User: The target is the bacterial endolytic peptidoglycan transglycosylase RlpA: MVAAGGTAAIAKTEKGRASWYAMTSRTASGERANPNAMTAAHRRLKFGTRVKVTNKRNGRSVVVCINDRGPFVRGRIIDVTRAAAKELGFIRAGSVMVDVDVVGRETDGCA

The starting antibody Fv, numbered sequentially along each chain, is: VH: QITLKESGPTLVKPTQTLTLTCTFSGFSLSNPLLSVSWIRQPPGKALEWLASIDALDAKDYNPSLKSRLTVTKDTSKNQVVLTMTNMDPVDTATYYCARVDGTIIDYWGQGTLVTVSS VL: DIQMTQSPSSLSTSVGDRVTITCRASQDIHDLLAWYQQKPGKAPKLLIYDATKLQSGVASRFSGSGSGTDFTFTISSLQPEDVATYFCQQSYSWHWTFGQGTKLEIK

A model of the two together, with the target as the first chain:
Amino acid sequence: MVAAGGTAAIAKTEKGRASWYAMTSRTASGERANPNAMTAAHRRLKFGTRVKVTNKRNGRSVVVCINDRGPFVRGRIIDVTRAAAKELGFIRAGSVMVDVDVVGRETDGCA
Amino acid sequence: QITLKESGPTLVKPTQTLTLTCTFSGFSLSNPLLSVSWIRQPPGKALEWLASIDALDAKDYNPSLKSRLTVTKDTSKNQVVLTMTNMDPVDTATYYCARVDGTIIDYWGQGTLVTVSS
Amino acid sequence: DIQMTQSPSSLSTSVGDRVTITCRASQDIHDLLAWYQQKPGKAPKLLIYDATKLQSGVASRFSGSGSGTDFTFTISSLQPEDVATYFCQQSYSWHWTFGQGTKLEIK
């Protein structure tokens, strides 16, 4: 049973740094990167996984869909699109500490 | 202790449908980071990934075989079921089920050999 | 699809020797590569993930290196129990693909 008005975490929270990017090249899943979509890169989560990313500095959160692999930099756990970083409020900072919680998964990718 | 075990027929005739059941213990598909995959190995050939199903009932299929494959689960019984239609002698292989943590395959069943012949 | 090519296809060597097996991906997979050991009649066992990281409970004589497209698996000093076929596997794309394997035997 899911409470109304919220996205509940189903698994353990992953903690680490997020960064953002505004590429339009093809992602590891084969989807075209769209900096205006709510998508992200992750090293290990299956494509189509939906995660709630929470900016630990300001408490803002968004849900993004995994469609790419990375980041490949130690200490960084997720790279979000520019649109997601704007909603999270860390565009100028470039990176921020986040909590990442799995909240769902879409079959056949994010598009 | 994490274990997985494949069960089902060992001999199937061409055109028939194969149904295999994976029964596992030591973990449950209540953790969305975990999934169960089906992987086969024809005699003397490379392993081939077939399908997976996760805690959220999301399913993935090998694109070259997708029209022939169905994967389902029964969480209360700790079982995952693979169905593969229109079997052919080239589908003769050892079929494994395996636990996957994210994208890492960390535990495999012992496998079951399925022979497809007239 | 990402093709994984291993070499050599078979190898016969002596106890105590250093063993090196290579795996090449048809495209950049960064470090998203695993190595498995499969003994005759048995299921594969995970040895190394993320190209270089040793799985818990695996002997330290096993190691991996490389990134991008070229990867190397090493047994520093071959033991009798290491007779097996070794496979690489990529987890970069939608569906995972495996190398065809390297059969390792002792002279």
């Amino acid at each position: 049973m899911v409470a109304a008005g919220g996205t509940a975490a189903i698994a353990k929270t992953e903690k680490g740094r997020a960064s953002w990017y505004a590429m339009t090249s093809r992602t590891a899943s084969g989807e075209r990167a769209n900096p205006n979509a709510m998508t992200a890169a992750h090293r290990r989560l299956k494509f189509g996984t939906r995660v709630k990313v929470t900016n630990k500095r300001n408490g803002r959160s968004v849900v993004v869909c995994i469609n790419d692999r990375g980041p490949f930099v130690r200490g960084r756990i997720i790279d979000v699109t520019r649109a997601a970083a704007k909603e999270l409020g860390f565009i100028r900072a470039g990176s921020v500490m986040v909590d990442v919680d799995v909240v769902g998964r879409e079959t056949d990718g994010c598009a | 202790q994490i274990t997985l075990k494949e069960s089902g027929p060992t001999l199937v005739k061409p055109t028939q449908t194969l149904t295999l059941t994976c029964t596992f213990s030591g973990f449950s598909l209540s953790n969305p980071l975990l999934s169960v995959s089906w992987i086969r190995q024809p005699p003397g050939k490379a392993l081939e990934w077939l399908a997976s199903i996760d805690a959220l009932d999301a399913k993935d299929y090998n694109p070259s075989l997708k029209s022939r494959l169905t994967v389902t689960k029964d969480t209360s019984k700790n079982q995952v079921v693979l169905t593969m239609t229109n079997m052919d002698p080239v589908d003769t292989a050892t079929y494994y089920c395996a636990r996957v943590d994210g994208t890492i395959i960390d535990y495999w069943g012992q496998g079951t050999l399925v022979t497809v012949s007239s | 699809d990402i093709q994984m090519t291993q070499s050599p296809s078979s190898l016969s060597t002596s106890v105590g020797d250093r063993v090196t097996i290579t795996c090449r991906a048809s495209q950049d997979i960064h470090d998203l590569l695993a190595w498995y050991q499969q003994k005759p009649g048995k299921a594969p066992k995970l040895l190394i993930y993320d190209a270089t990281k040793l799985q818990s409970g695996v002997a330290s004589r096993f190691s991996g290196s490389g990134s991008g497209t070229d990867f190397t698996f090493t047994i520093s000093s071959l033991q009798p129990e290491d007779v097996a076929t070794y496979f690489c596997q990529q987890s970069y794309s939608w569906h995972w693909t495996f190398g065809q394997g390297t059969k390792l035997e002792i002279k």

Advisor: All structures and changes in binding here are computed predictions, unconfirmed by measurement.

User: What does light-chain H to I at position 30 do?

Advisor: H30 rests against target F72. With isoleucine, the candidate is far less likely to bind, by the model. No reliable pose emerges, so it is only an inference that F72 prefers a flat ring to a branched side chain.

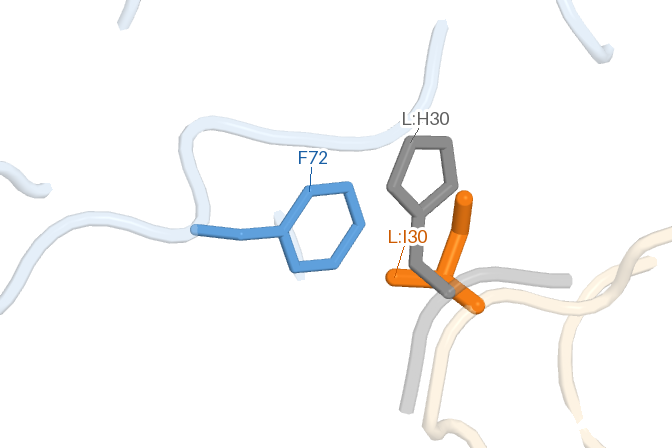
Light-chain H to I at position 30 is shown near target F72, with the old side chain gray, the new one orange and target residues blue. Each close-up shows one of several predicted models, with close polar atoms joined by dashes; the text counts only contacts that most of the models share.

User: What about three heavy-chain replacements together: S to Y at position 52, T to Y at position 103 and I to W at position 104?

Advisor: S52 grazes target K46, while T103 and I104 lie against target R44, T103 adding a backbone-to-backbone hydrogen bond. The model makes binding much less likely. Y52 meets K46, Y103 meets target R44 and L45, and W104 only skims R44. The pose shifts, gaining some contacts but losing others, including the salt bridge from heavy-chain D60 to target R105. The combined bulk may be excessive, though no single replacement can be blamed.

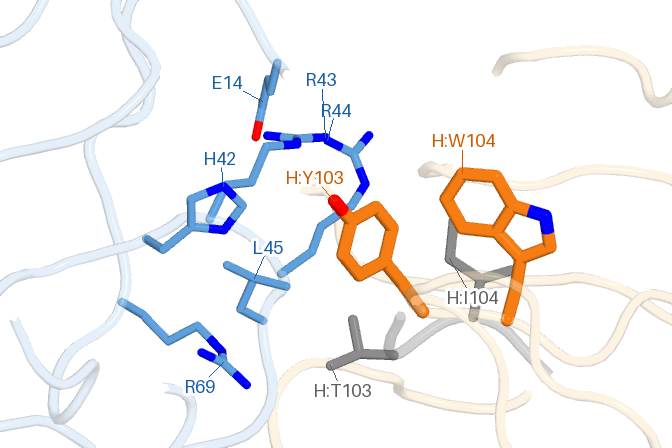
Heavy-chain T to Y at position 103 and I to W at position 104 appear with target R43, R44 and L45.

User: And heavy-chain D to M at position 54?

Advisor: D54, in CDR-H2, forms a salt bridge with target R105. This candidate is less likely to bind, by the model. Methionine settles against target K46, the pose moves, and heavy-chain D60 also loses its bridge to R105. This basic patch seems to favor a negative charge.

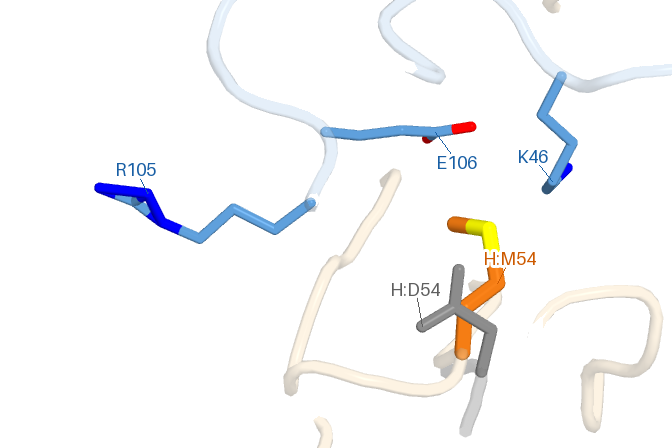
Heavy-chain D to M at position 54 is drawn with target K46, R105 and E106.

User: How does light-chain Y to V at position 92 fare?

Advisor: Y92, in CDR-L3, sits against target A28 and R69. Predicted binding becomes less likely. Valine only brushes those residues and target F47, probably because it is too short to fill the ring's space.

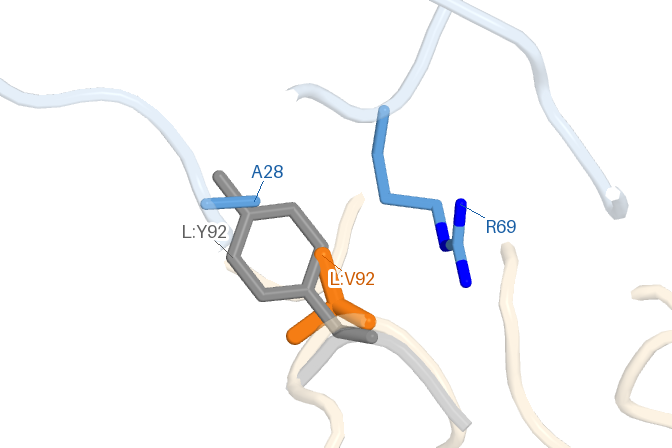
Light-chain Y to V at position 92 appears beside target A28 and R69.

User: Suppose heavy-chain S to I at position 52 and G to R at position 102 come with light-chain S to K at position 91?

Advisor: The old contacts are all faint: S52 with target K46, G102 with target R44 and K46, and S91 with target R69. By the model, this combination is far less likely to bind. It has no dependable pose. Long, positive side chains could crowd and repel this basic surface, but their effects cannot be separated.

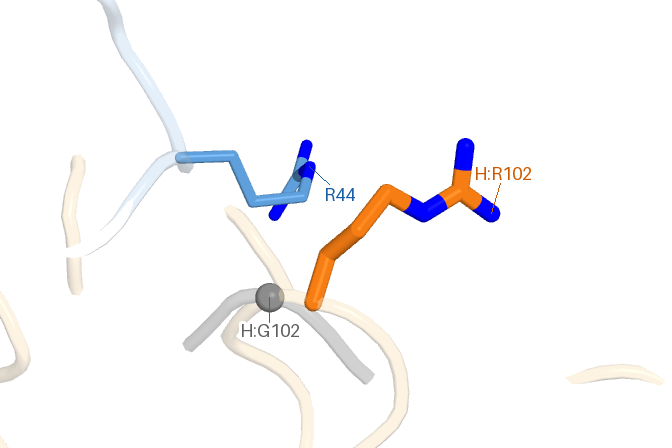
Heavy-chain G to R at position 102 is overlaid on the earlier design's pose beside target R44.

User: What happens with light-chain D to Q at position 31?

Advisor: D31, in CDR-L1, makes a salt bridge with target R43. Binding is much less likely in the prediction, and the antibody cannot be placed with confidence. Glutamine is polar but neutral, which suggests that the charge matters.

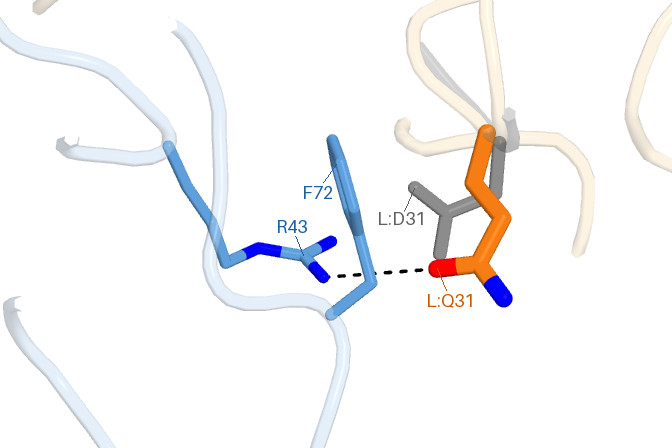
Light-chain D to Q at position 31 is shown with target R43 and F72.

User: And light-chain W to R at position 94?

Advisor: W94, in CDR-L3, touches target S29, F47 and G109. The candidate is more likely to bind, by the model, and replaces the starting design as the current lead. Arginine keeps the F47 contact and hydrogen-bonds to the S29 backbone. The pose shifts, and heavy-chain T103 loses its backbone bond to target R44. Arginine may suit this spot by pairing a stem that packs with a tip that donates hydrogen bonds.

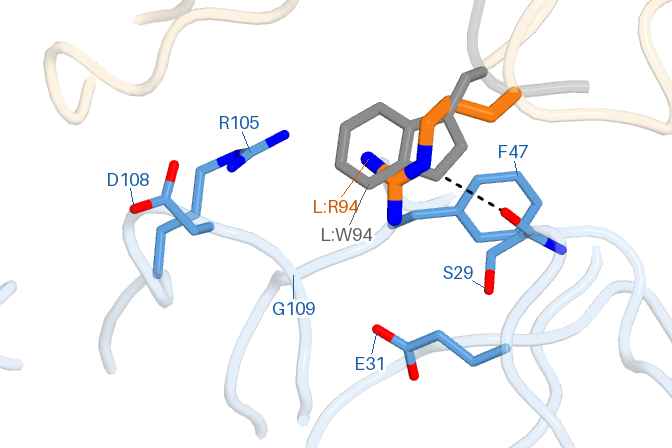
Light-chain W to R at position 94 appears among target S29, F47 and G109.

User: On that lead, what does heavy-chain D to Y at position 60 do?

Advisor: In this pose, D60 forms a salt bridge with target K46. The model finds the candidate far less likely to bind. Tyrosine lies against K46 without balancing its charge, heavy-chain S52 loses a hydrogen bond to that lysine, and light-chain K53 comes near the similarly charged target R43. Depriving K46 of polar partners is a plausible cause.

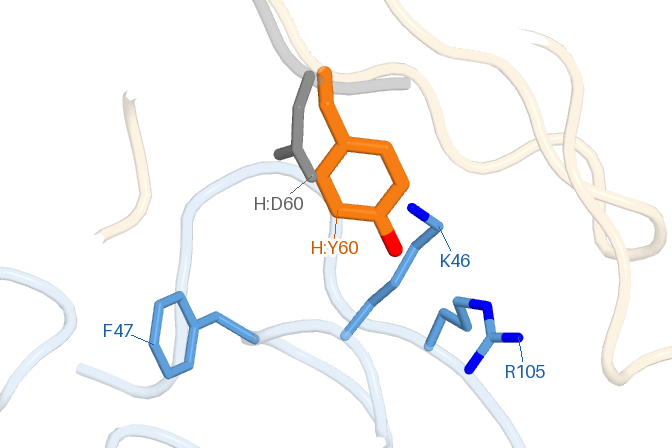
Heavy-chain D to Y at position 60 is drawn with target K46, F47 and R105.

User: What about heavy-chain P to F at position 32?

Advisor: P32, in CDR-H1, contacts target A11 and V102. The predicted chance of binding is about the same, so proline stays. Phenylalanine touches target L45 and V102, apparently trading one nonpolar contact for another.

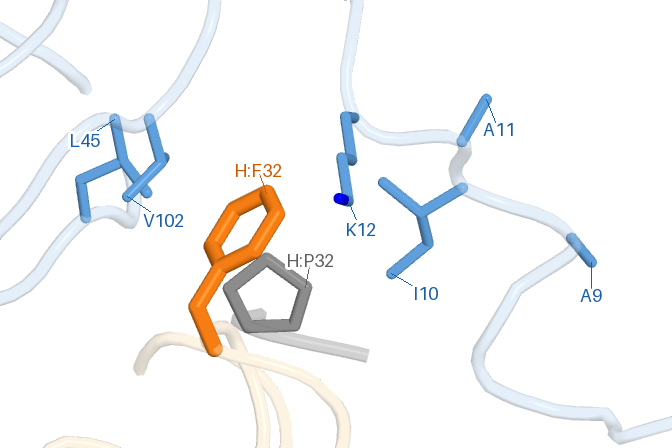
Heavy-chain P to F at position 32 appears near target A11, L45 and V102.

User: And heavy-chain G to F at position 102?

Advisor: G102, in CDR-H3, just reaches target R44. Phenylalanine leaves the antibody less likely to bind, by the model. The ring presses on target R44 and L45, but heavy-chain I104 and L33 lose their respective contacts with them. It seems to displace its neighbors' packing.

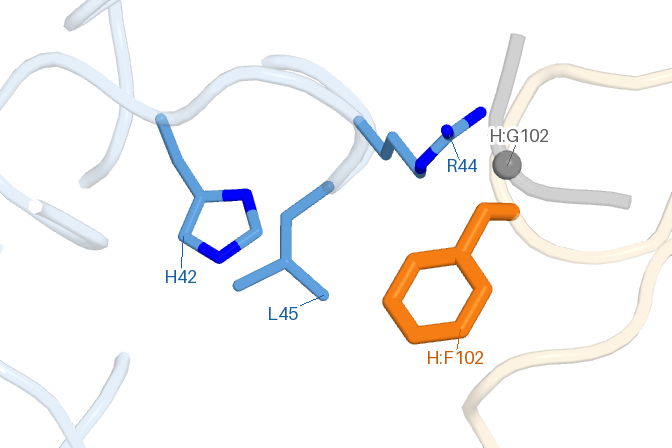
Heavy-chain G to F at position 102 is shown with target H42, R44 and L45.

User: How about heavy-chain I to E at position 104?

Advisor: I104 leans on target R44. Modelled binding is about as likely as before, and the current lead stands. Glutamate finds no lasting target contact. Light-chain D50 loses its salt bridge to R44 while heavy-chain L33 gains contact there, so the changes may offset each other. An acid near an arginine does not guarantee a salt bridge.

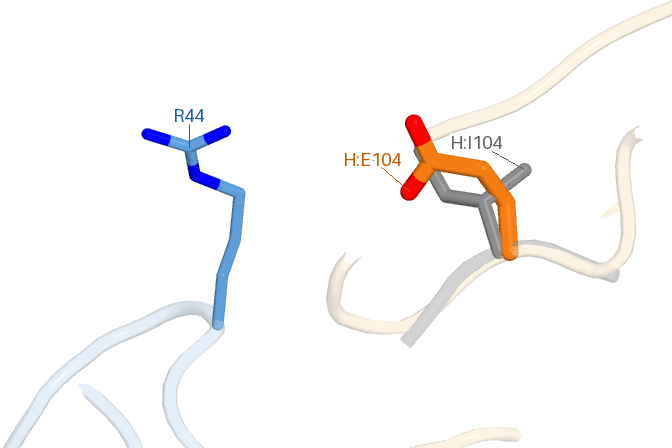
Heavy-chain I to E at position 104 appears beside target R44.

User: What does heavy-chain P to G at position 32 do?

Advisor: P32 still rests on target A11 and V102. By the model, the likelihood of binding is essentially unchanged, and proline is retained. Glycine merely grazes A11. Since both a large ring and no side chain are tolerated, this position probably contributes little.

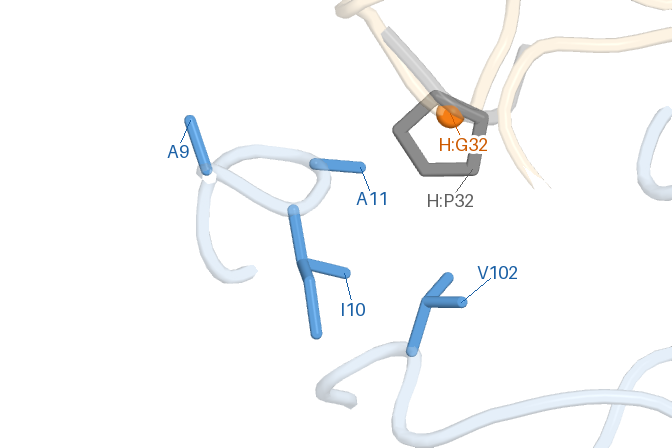
Heavy-chain P to G at position 32 is drawn near target A11 and V102.

User: What if heavy-chain N to Q at position 31 and S to D at position 35 join light-chain S to G at position 93?

Advisor: N31 has no stable target contact, S35 brushes target K46, and S93 skims target A28 and F47. This candidate is predicted to be more likely to bind, and all three replacements enter the current lead. D35 packs against K46 and forms a salt bridge with it, while heavy-chain D60 loses its own bridge to K46. Q31 and G93 engage the target as little as their predecessors. The new charge pair is a plausible explanation, but no candidate isolates it.

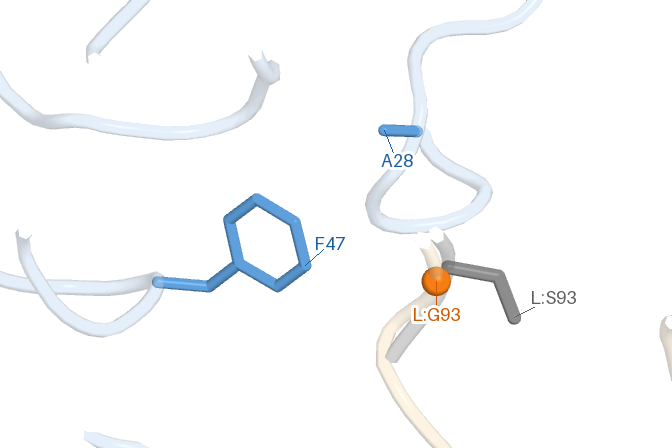
Light-chain S to G at position 93 is shown with target A28 and F47.

User: And heavy-chain D to I at position 35, with light-chain D to G at position 50 and Y to D at position 92?

Advisor: D35 pairs with target K46, D50 forms salt bridges with target R43 and R44, and Y92 contacts target A28, R69 and F72. Binding becomes far less likely, by the model, with no trustworthy pose. Removing those salt bridges and the aromatic packing together probably costs too much, though each replacement's share is unknown.

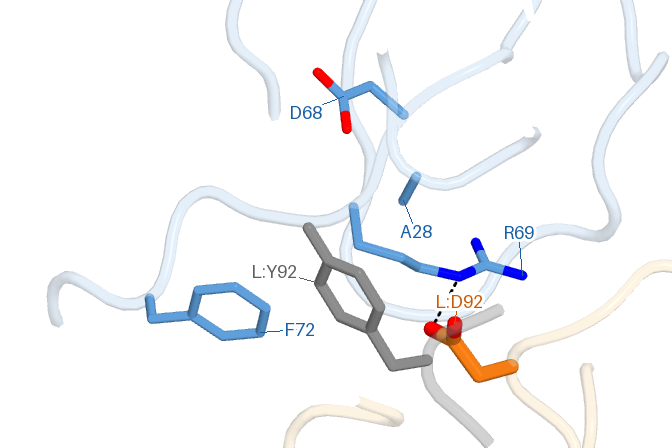
Light-chain Y to D at position 92 appears with target A28, D68, R69 and F72.

User: What comes of heavy-chain A to E at position 58?

Advisor: A58, in CDR-H2, lies against target R105. The model rates this candidate less likely to bind. Glutamate touches target R105 and T107 but forms no salt bridge. The contacts do not clearly explain the decline.

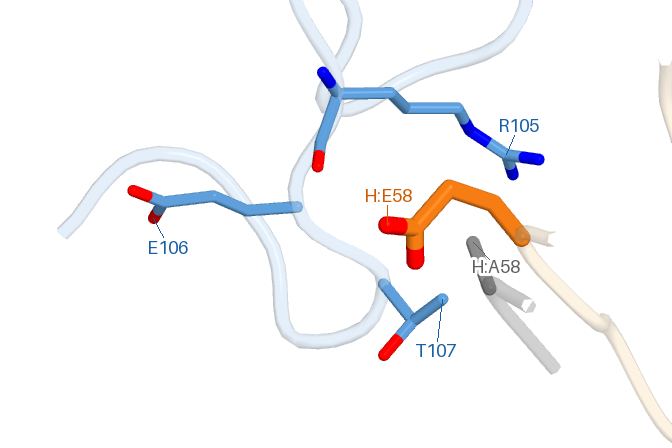
Heavy-chain A to E at position 58 is drawn with target R105, E106 and T107.

User: How does light-chain L to Y at position 32 fare?

Advisor: L32, in CDR-L1, nestles against target R69 and F72. With tyrosine the antibody is more likely to bind, by the model, and this becomes the current lead. Y32 keeps both contacts, packs against target R43 and hydrogen-bonds to its backbone. The ring probably preserves leucine's packing while the hydroxyl adds a polar anchor.

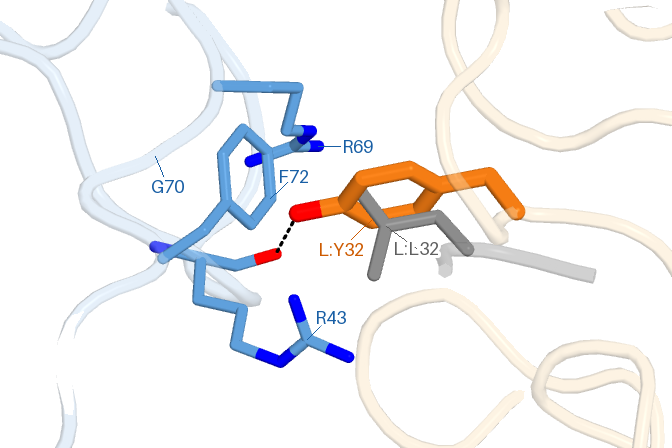
Light-chain L to Y at position 32 appears among target R43, R69 and F72.

User: And heavy-chain Q to Y at position 31?

Advisor: Q31 makes no persistent contact with the target. Predicted binding is about equally likely, so glutamine stays. Tyrosine only grazes target I10, and light-chain R94 comes near the similarly charged target R105. This position seems too peripheral to matter much.

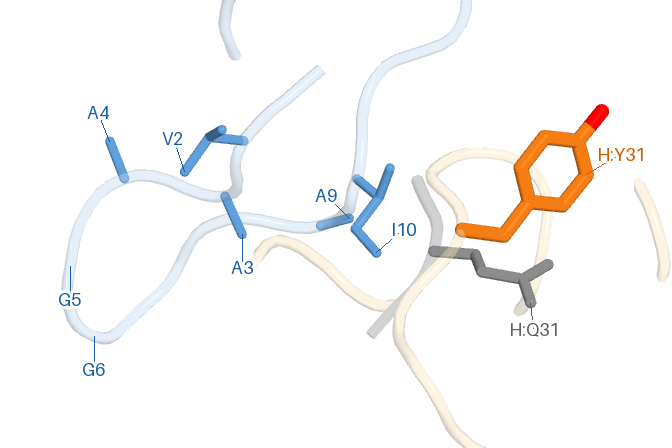
Heavy-chain Q to Y at position 31 is shown near target A9 and I10.

User: Which design is best overall, and what does this target want from a binder?

Advisor: The best by prediction is the current lead: VH: QITLKESGPTLVKPTQTLTLTCTFSGFSLSQPLLDVSWIRQPPGKALEWLASIDALDAKDYNPSLKSRLTVTKDTSKNQVVLTMTNMDPVDTATYYCARVDGTIIDYWGQGTLVTVSS VL: DIQMTQSPSSLSTSVGDRVTITCRASQDIHDYLAWYQQKPGKAPKLLIYDATKLQSGVASRFSGSGSGTDFTFTISSLQPEDVATYFCQQSYGRHWTFGQGTKLEIK

It carries heavy-chain Q31 and D35 and light-chain Y32, G93 and R94. By the model, it is far more likely to bind than the starting design, and its interface is predicted with confidence.

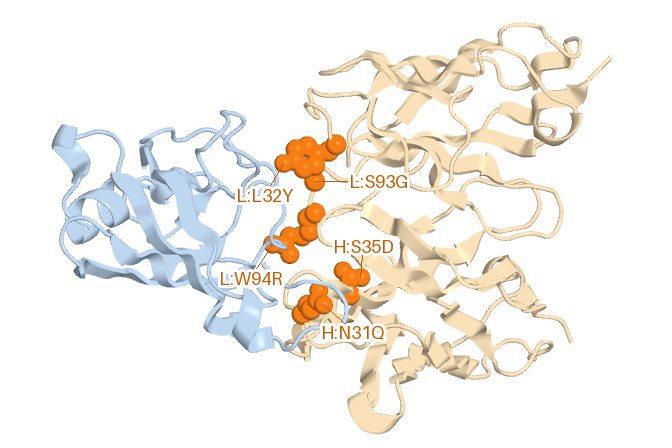
The whole final complex shows the target in pale blue and the antibody in pale orange, with side chains that differ from the start as orange spheres.

The predictions favor well-placed acids facing the target's basic residues. In the final design, heavy-chain D35 pairs with target K46, heavy-chain D54 and D60 with target R105, and light-chain D31 and D50 with target R43 and R44, respectively. Single replacements support D54, D60 and D31 most directly.

They also favor rings at light-chain H30, Y32 and Y92, around target F72, R69 and A28, with Y32 bonding to the target backbone. Arginine is preferred over tryptophan at light-chain position 94, against target F47. Glycine suits heavy-chain position 102, where it ends up making a backbone hydrogen bond to target K46, while heavy-chain positions 31 and 32 tolerate variety.

The predictions argue against neutralizing the paired acids, removing the rings at light-chain positions 30 and 92, or crowding CDR-H3 near target R44. Extra acids that find no salt bridge, as at heavy-chain positions 58 and 104, bring no predicted gain.